# Fitting a helical minibinder to an ABM domain

An exposed protein surface that mixes oily and charged groups poses a chemical problem: a partner must cover the nonpolar side chains while replacing the water it strips from the polar ones. Here that surface belongs to an ABM domain-containing protein from Actinomycetes, and the partner is an 89-residue minibinder with three helices. All structures are computed rather than measured, as is every verdict on whether binding rises, falls or holds.

Target sequence: MTAIRSHHYRVSPEKFDEFSTRRAAVIDAVRAKHPALTATRLARLEDGSYSDVWVWESAEQMGAALADLPNTPEAFAAMSMADGNVALNGTVLQER

Starting binder sequence: SGKIKNLPKKAARGEVLNLPGVTEEDKKLVKALQMAYRIWLALFFAQEALQEEERGAGGERREEIREELAKIEKLKKAVKAVAEAIEAA

In silico complex, binder last:
Amino acid sequence: MTAIRSHHYRVSPEKFDEFSTRRAAVIDAVRAKHPALTATRLARLEDGSYSDVWVWESAEQMGAALADLPNTPEAFAAMSMADGNVALNGTVLQER
Amino acid sequence: SGKIKNLPKKAARGEVLNLPGVTEEDKKLVKALQMAYRIWLALFFAQEALQEEERGAGGERREEIREELAKIEKLKKAVKAVAEAIEAA
Repeated sequence: MTAIRSHHYRVSPEKFDEFSTRRAAVIDAVRAKHPALTATRLARLEDGSYSDVWVWESAEQMGAALADLPNTPEAFAAMSMADGNVALNGTVLQER
Repeated sequence: SGKIKNLPKKAARGEVLNLPGVTEEDKKLVKALQMAYRIWLALFFAQEALQEEERGAGGERREEIREELAKIEKLKKAVKAVAEAIEAA
């Protein structure tokens, strides 16, 4: 079943362009090793924080990719710029 | 000098360990940087696991988790500073 990982975090507005570049790099690095990452969506919320949803073919493939992140230096480079990260994993029940 | 600052990051991906001129001291710095990255990410996921437990906890356990989360946040900042110092060496 299609799985998601939904992140919420803050990034300093002054740092956002750099963060966005680093985020693109981590997505590319992860997708190269874990092609089950099918989509990502980054949105700015009304309070200035961010909602970042990554879509995976399965929860098992997502778990394997998350376990591999310590071996992906791009992950540190992007994630260490964000503050207040909260993440929830989920299952897609419906797409219309 | 800016070029040298990127060497540990590239080497953490395994790209530079076989290049001419890589010293044993350079290899030690690469290993230290790889360890710092792994520790930081381990702390990041430990924090996430505690946040999940906090959502289901109450009373004394919830306060214990909040104290643990504060300690992890301080450790993440310290490890980030170490990683950045290694990158600058």

The site centres on a helical stretch of the target bearing L66, L69, P73, F76, M79 and S80, with P70 and N71 in a loop. Nearby lie strand residue R5 and loop residue N85. The binder's second helix supplies most of the starting contacts, flanked by the first and third. Each mutant is built from and compared with the parent, meaning the best design so far.

## F44R

What is the expected affinity change for the F44R mutant? A decrease.

In the parent, F44 on the second helix rests against the target's M79 and N85. Arginine still reaches both and adds hydrogen bonds to the target's H7 and N85, while the binder's F45 loses touch with target L66. The new bonds probably fail to repay the cost of putting a charged group where an aromatic ring covered methionine. The parent stays.

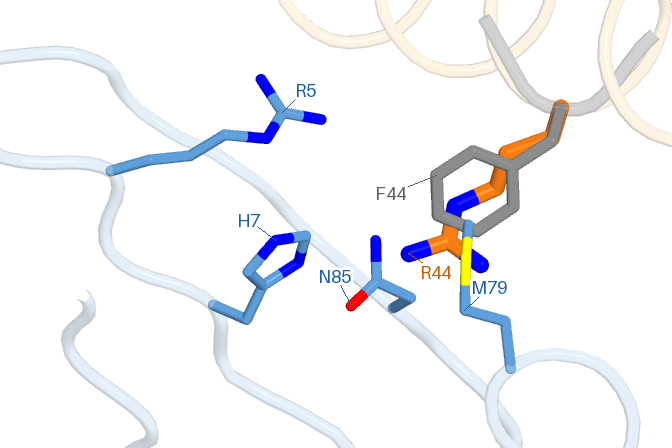
F44R beside target R5, H7, M79 and N85, with the old side chain gray, the new one orange and target residues blue. The close-ups each come from a single predicted structure, whose polar contacts are dashed; the text goes by what most predictions agree on, which may be fewer bonds.

## F45Y and R55L

Do F45Y and R55L together tend to improve or spoil predicted binding? They spoil it badly.

Both sit on the second helix. Tyrosine keeps phenylalanine's contacts with target L66 and L69 and adds a hydrogen bond to the L66 backbone. R55 only grazes the target's V86, A87 and L88, whereas leucine settles against L88. The binder's E48 also gains a hydrogen bond to target N85. These apparent gains do not explain the result, and neither replacement can be blamed alone. Both are dropped.

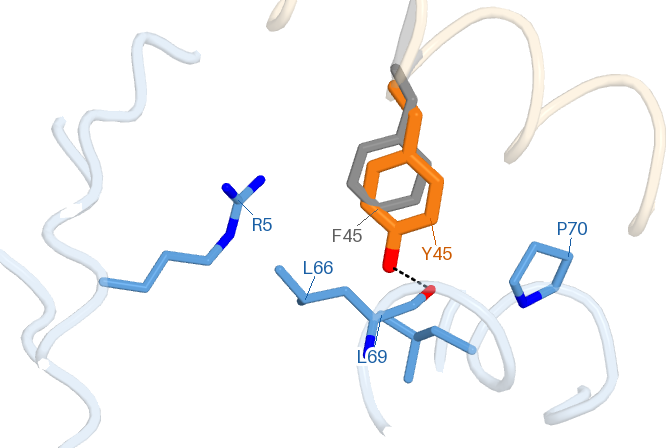
F45Y with target R5, L66, L69 and P70.

## K9I and W40M

Does K9I with W40M weaken or strengthen binding in the model? It weakens it.

W40, on the second helix, spreads its broad ring over target F76, M79 and S80; methionine reaches only S80. On the first helix, position 9 swaps a faint touch on target P73 for equally faint ones on A25 and A77.

The whole binder shifts. Its P8 meets target R22, its Y37 leaves P73 for A77 and S80, its R38 loses a hydrogen bond to N71, and its F45 leaves L66. Tryptophan may help hold the pose, although K9I could contribute to the slip. The parent stays.

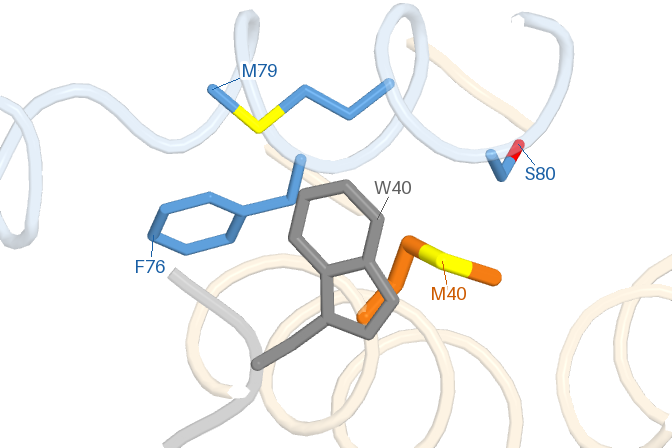
W40M with target F76, M79 and S80.

## E52K and R66E

How is affinity expected to change with E52K and R66E? It increases.

Position 52 on the second helix and position 66 on the third make no lasting contact with the target before or after, so contacts offer no explanation. The opposite charge reversals might alter electrostatics within the binder or at long range. Both replacements enter the new parent.

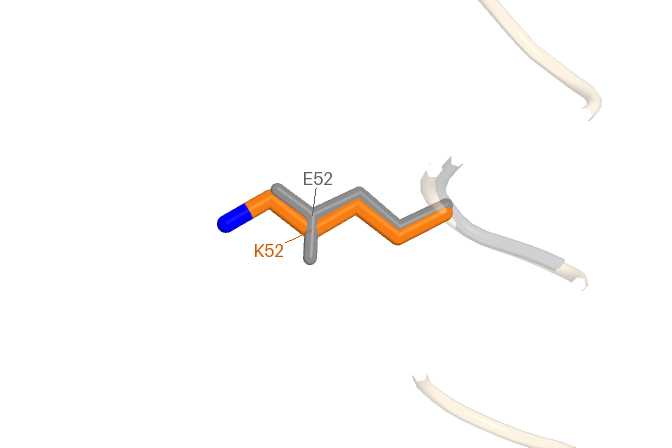
E52K, with no target residue near enough to be drawn.

## R38F

Is R38F predicted to help or harm binding? It harms it severely.

R38, on the second helix, lies along the target's P70 and hydrogen-bonds to N71. Phenylalanine cannot make that bond and only skims P70. This loop seems to suit a long, flexible side chain with a polar tip better than a rigid ring. The parent keeps arginine.

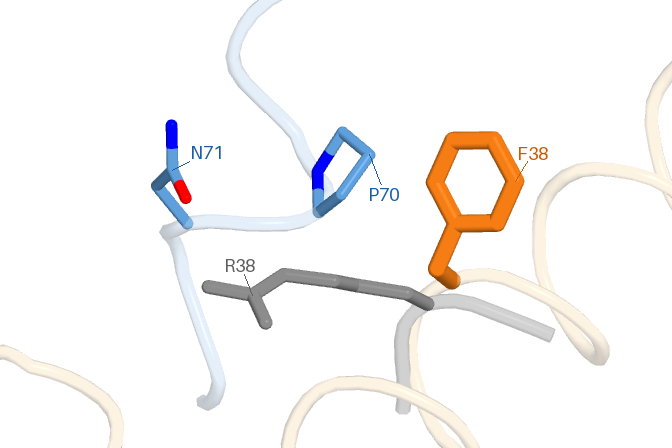
R38F with target P70 and N71.

## R13N and K80P

Do R13N and K80P weaken or strengthen computed binding? They weaken it greatly.

R13 on the first helix touches target P73 and forms a salt bridge with E74; the shorter, neutral asparagine merely brushes P73. K80 on the third helix lies against target F76 and S80 and hydrogen-bonds to the S80 backbone. Proline retains only the side-by-side contact with S80 and, lacking a backbone NH, may disturb the helix.

The binder's Y37 gains contact with target P70 and hydrogen bonds to the L69 and T72 backbones, but its R38 loses the bond to N71, and its L41 and F44 leave M79. Either replacement could drive this rearrangement, and neither is kept.

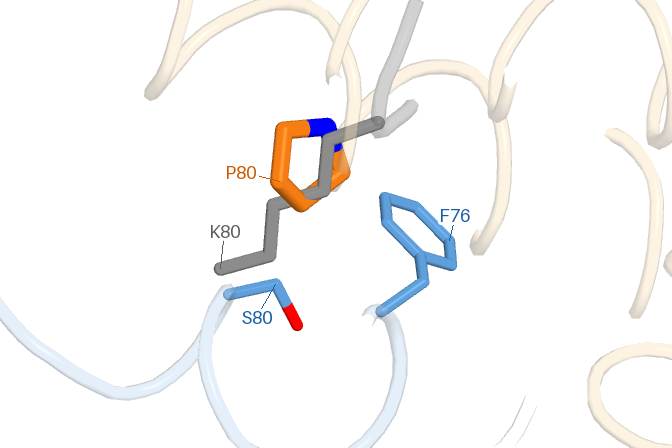
K80P with target F76 and S80.

## A12W and R38G

What affinity change is expected from A12W with R38G? A large decrease.

On the first helix, tryptophan turns alanine's light touch near target N71 and P73 into firmer contact with P73. Glycine at binder position 38 gives up the hydrogen bond to N71 and nearly all contact with P70, and it also favors helices poorly. Losing arginine is a plausible cause, given R38F, but tryptophan's share is unknown. The parent stays.

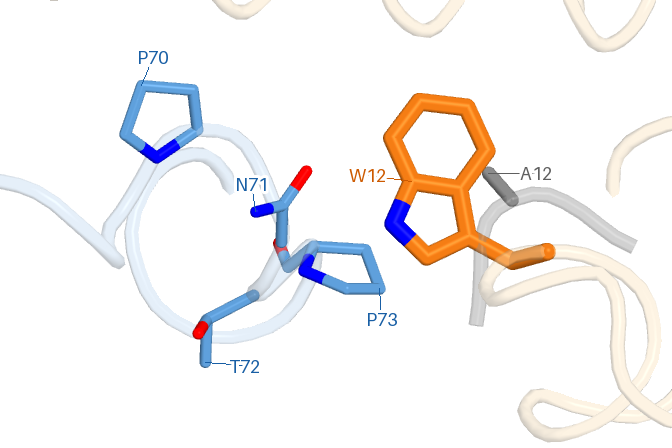
A12W with target P70, N71, T72 and P73.

## Q34L

Does Q34L tend to improve or spoil modelled binding? It improves it.

Glutamine at this second-helix position has no consistent target contact, while leucine just reaches the target's P73. So light a touch is an incomplete explanation. Leucine may provide a more nonpolar rim beside the proline, or help steady its own helix. Q34L joins the parent.

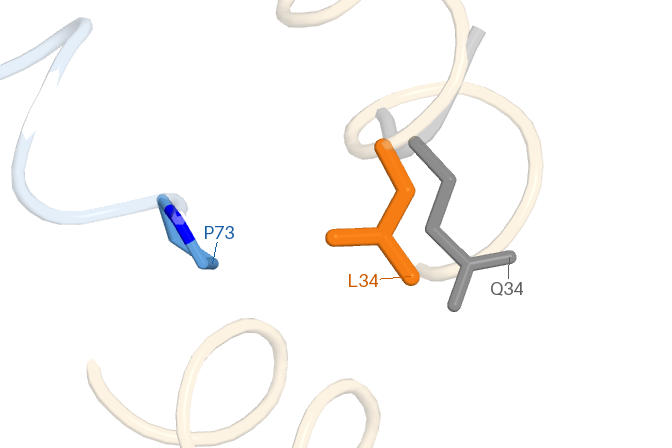
Q34L with target P73.

## L41V and A83Q

Is binding predicted to weaken or strengthen with L41V and A83Q? It weakens sharply.

L41, midway along the second helix, touches target L69, P70, F76 and M79. The shorter valine keeps L69 and P70 but falls short of F76 and M79. On the third helix, glutamine meets target F76 as alanine does. Elsewhere the binder's K9 gains P73, Q51 gains V86, and F44 trades N85 for L69.

An underfilled hydrophobic centre is a likely cause, though a polar glutamine beside the target's phenylalanine may also cost something. Both replacements are discarded.

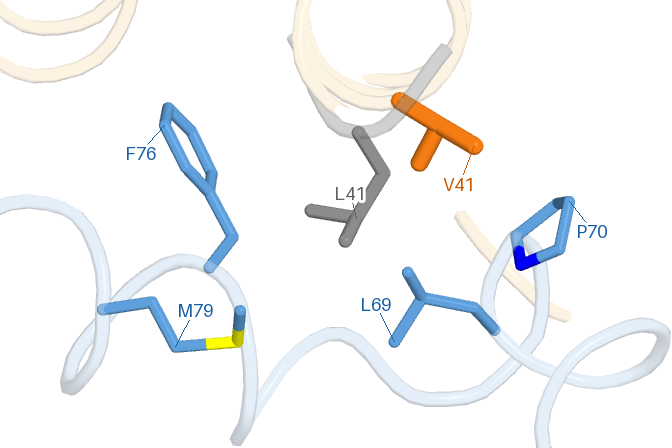
L41V with target L69, P70, F76 and M79.

## A12Q and R38G

What happens to expected affinity with A12Q and R38G? It decreases.

Glutamine keeps alanine's contact with target P73, reaches N71 and hydrogen-bonds to its backbone. Glycine removes the arginine that lies along target P70 in this parent. The setback is smaller than with A12W and R38G, perhaps because glutamine partly restores the hold on the loop, although the two mutants have different parents. Neither replacement is retained.

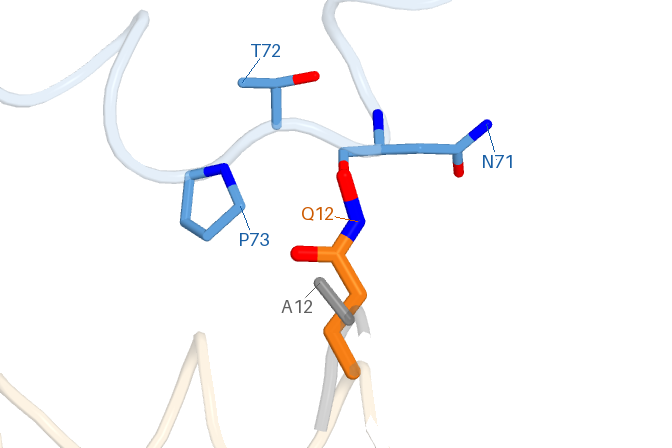
A12Q with target N71, T72 and P73.

## N6D and E68L

Do N6D and E68L help or hurt predicted binding? They seem to do neither.

Position 6 on the first helix gains a negative charge, and position 68 on the third loses one. Neither engages the target in parent or mutant, which fits the similar outcome. The parent is unchanged.

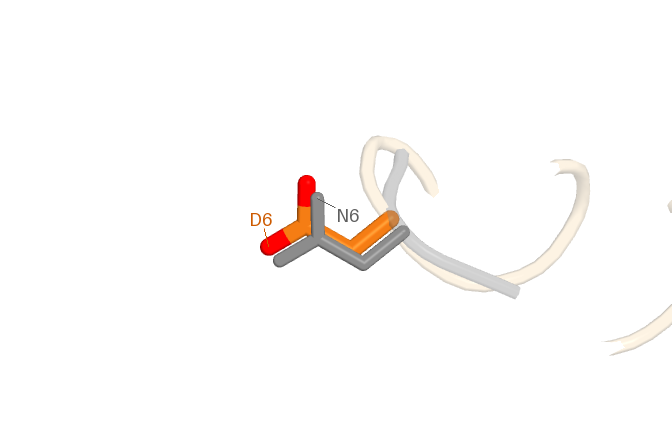
N6D, with no target residue within drawing range.

## E48K

Does E48K weaken or strengthen computed binding? It weakens it drastically.

E48 on the second helix forms a salt bridge with the target's R5. Lysine would put a positive charge opposite that arginine, probably turning attraction into repulsion. The mutant cannot be placed reliably on the target, so its contacts are unknown. Glutamate stays.

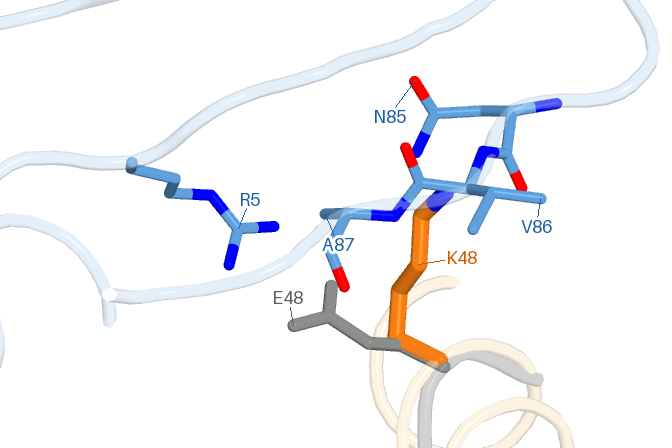
E48K laid onto the parent's pose, with target R5, N85, V86 and A87.

## R13N and K80L

What is the expected affinity change for R13N with K80L? A steep decrease.

Asparagine again forfeits the salt bridge to target E74. Leucine at binder position 80 touches target S80 but loses F76 and the backbone hydrogen bond. The binder's L41 also leaves P70, and its F45 leaves L66. Leucine suits a helix, so helix disruption by proline cannot explain both R13N mutants. The lost polar contacts are a more consistent explanation, though their shares cannot be separated. The parent stays.

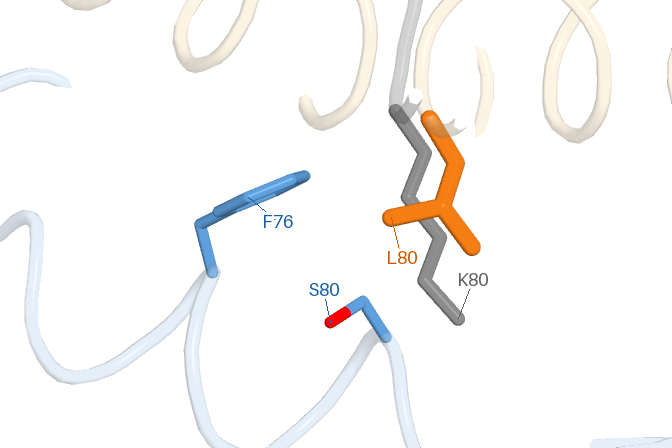
K80L with target F76 and S80.

## R38V and I86L

Do R38V and I86L tend to improve or spoil binding in the model? They spoil it considerably.

Valine scarcely reaches the target's P70, which arginine covers. Position 86, on the binder's third helix, stays clear of the target with either side chain. The binder's Y37 loses P73 and its F45 loses L66. I86L could have an internal effect, but phenylalanine, glycine and valine at position 38 all accompany losses, pointing to arginine's reach along the loop. Both replacements are dropped.

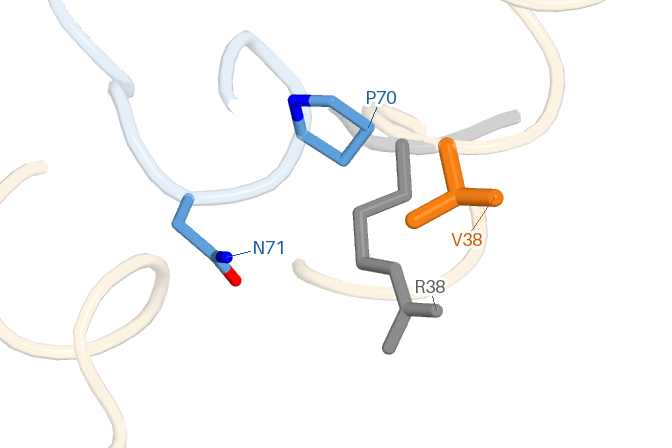
R38V with target P70 and N71.

## R55I and K80R

Do R55I and K80R weaken or strengthen predicted binding? They weaken it by a wide margin.

In this parent, R55 hydrogen-bonds to the backbone of target A87 and rests on L88; isoleucine keeps only a trace of the L88 contact. Arginine at binder position 80 preserves the charge, touches target S80 and gains a salt bridge to D83. Like proline and leucine, however, it loses F76 and the S80 backbone bond. Lysine's particular fit may matter more than charge, although replacing R55 could also be responsible. The parent stays.

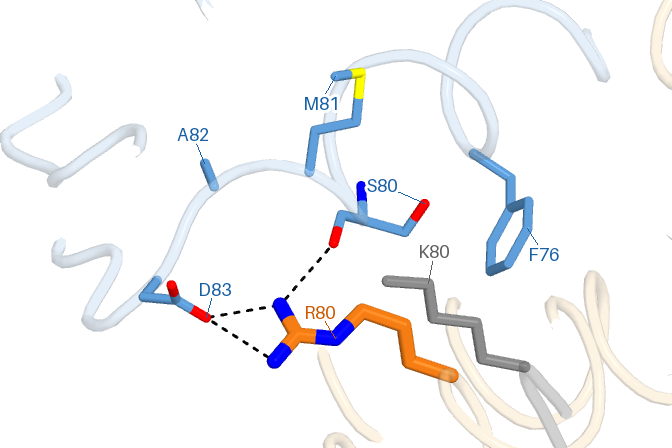
K80R with target F76, S80, M81, A82 and D83.

## Y37W and F45Y

How much is affinity expected to change with Y37W and F45Y? Hardly at all.

Y37 on the second helix covers target P73 and F76. Tryptophan extends this to L69, P70, T72, A75 and M79, with hydrogen bonds to the L69 and P70 backbones. Tyrosine at binder position 45 trades nonpolar contact with target L66 and L69 for a bond to the L66 backbone.

The binder's L34 gains firmer contact with P73, R38 bonds to the P70 backbone, and Q51 reaches V86, while L41 loses M79. Gains and losses may cancel, and a busier interface need not be a better one. Neither replacement is carried forward.

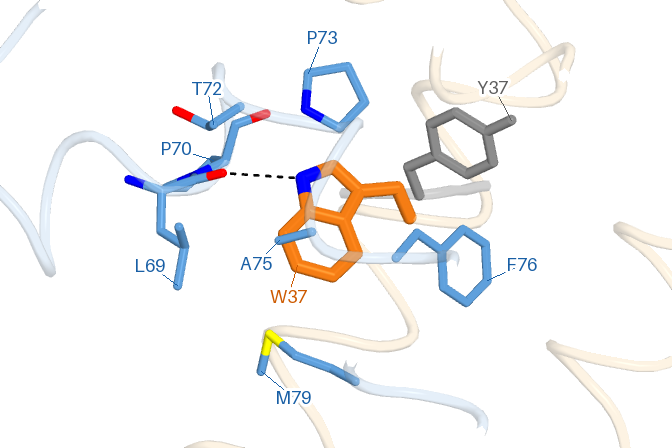
Y37W with target L69, P70, T72, P73, A75, F76 and M79.

## P8A and L41F

Are P8A and L41F predicted to improve or spoil binding? They improve it.

Phenylalanine keeps leucine's contacts with target L69, P70, F76 and M79 and adds A75. On the first helix, alanine touches target P73 more lightly than proline does, while the binder's K9 moves against it. The binder's F45 loses L66, so that contact appears dispensable here.

The ring may fill the hydrophobic centre more completely, consistent with the loss seen when valine shortens this position. Alanine may also favor the first helix, so the credit remains shared. Both replacements are kept.

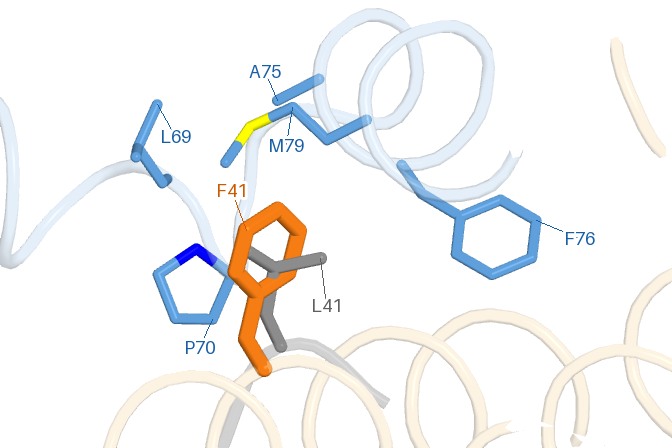
L41F with target L69, P70, A75, F76 and M79.

## The resulting design

The best design carries P8A, Q34L, L41F, E52K and R66E. It is predicted to bind far better than the start, and its interface is modelled with confidence.

Final binder sequence: SGKIKNLAKKAARGEVLNLPGVTEEDKKLVKALLMAYRIWFALFFAQEALQKEERGAGGERREEIEEELAKIEKLKKAVKAVAEAIEAA

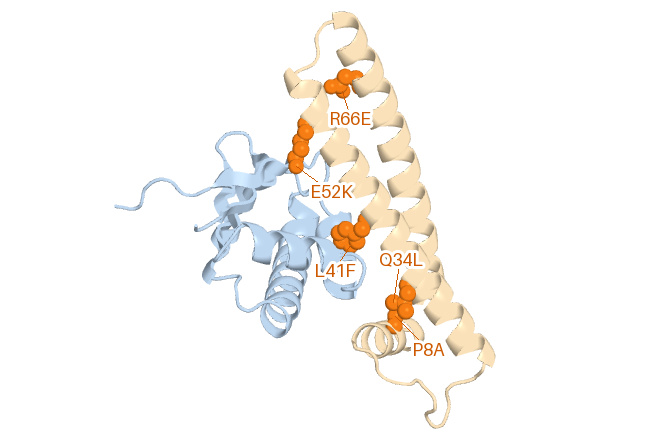
The final complex, with the target pale blue, the binder pale orange and side chains that differ from the start as orange spheres.

## What this target wants

The predictions favor large nonpolar side chains on the second helix. Binder Y37, W40, F41 and F44 together cover the target's L69, P70, P73, A75, F76 and M79. The binder's K9 and A12 border target P73, its A83 meets F76, and leucine is preferred to glutamine at position 34.

Around this centre, they favor well-placed polar groups: binder E48 opposite target R5, R38 along P70 and N71, and K80 across F76 to the S80 backbone. Binder Q51 also bonds to the N85 backbone. Evidence for K80, R13 and R55 comes only from paired replacements, as does that for the charge reversals at 52 and 66. The binder's E73 lies near the like-charged target D83, a possible liability left untested.

The predictions argue against a positive charge at binder position 48, arginine at 44, removing arginine from 38 and, less directly, shrinking 40 or 41. On this surface, extra hydrogen bonds appear to be a poor substitute for nonpolar coverage and correctly matched charges.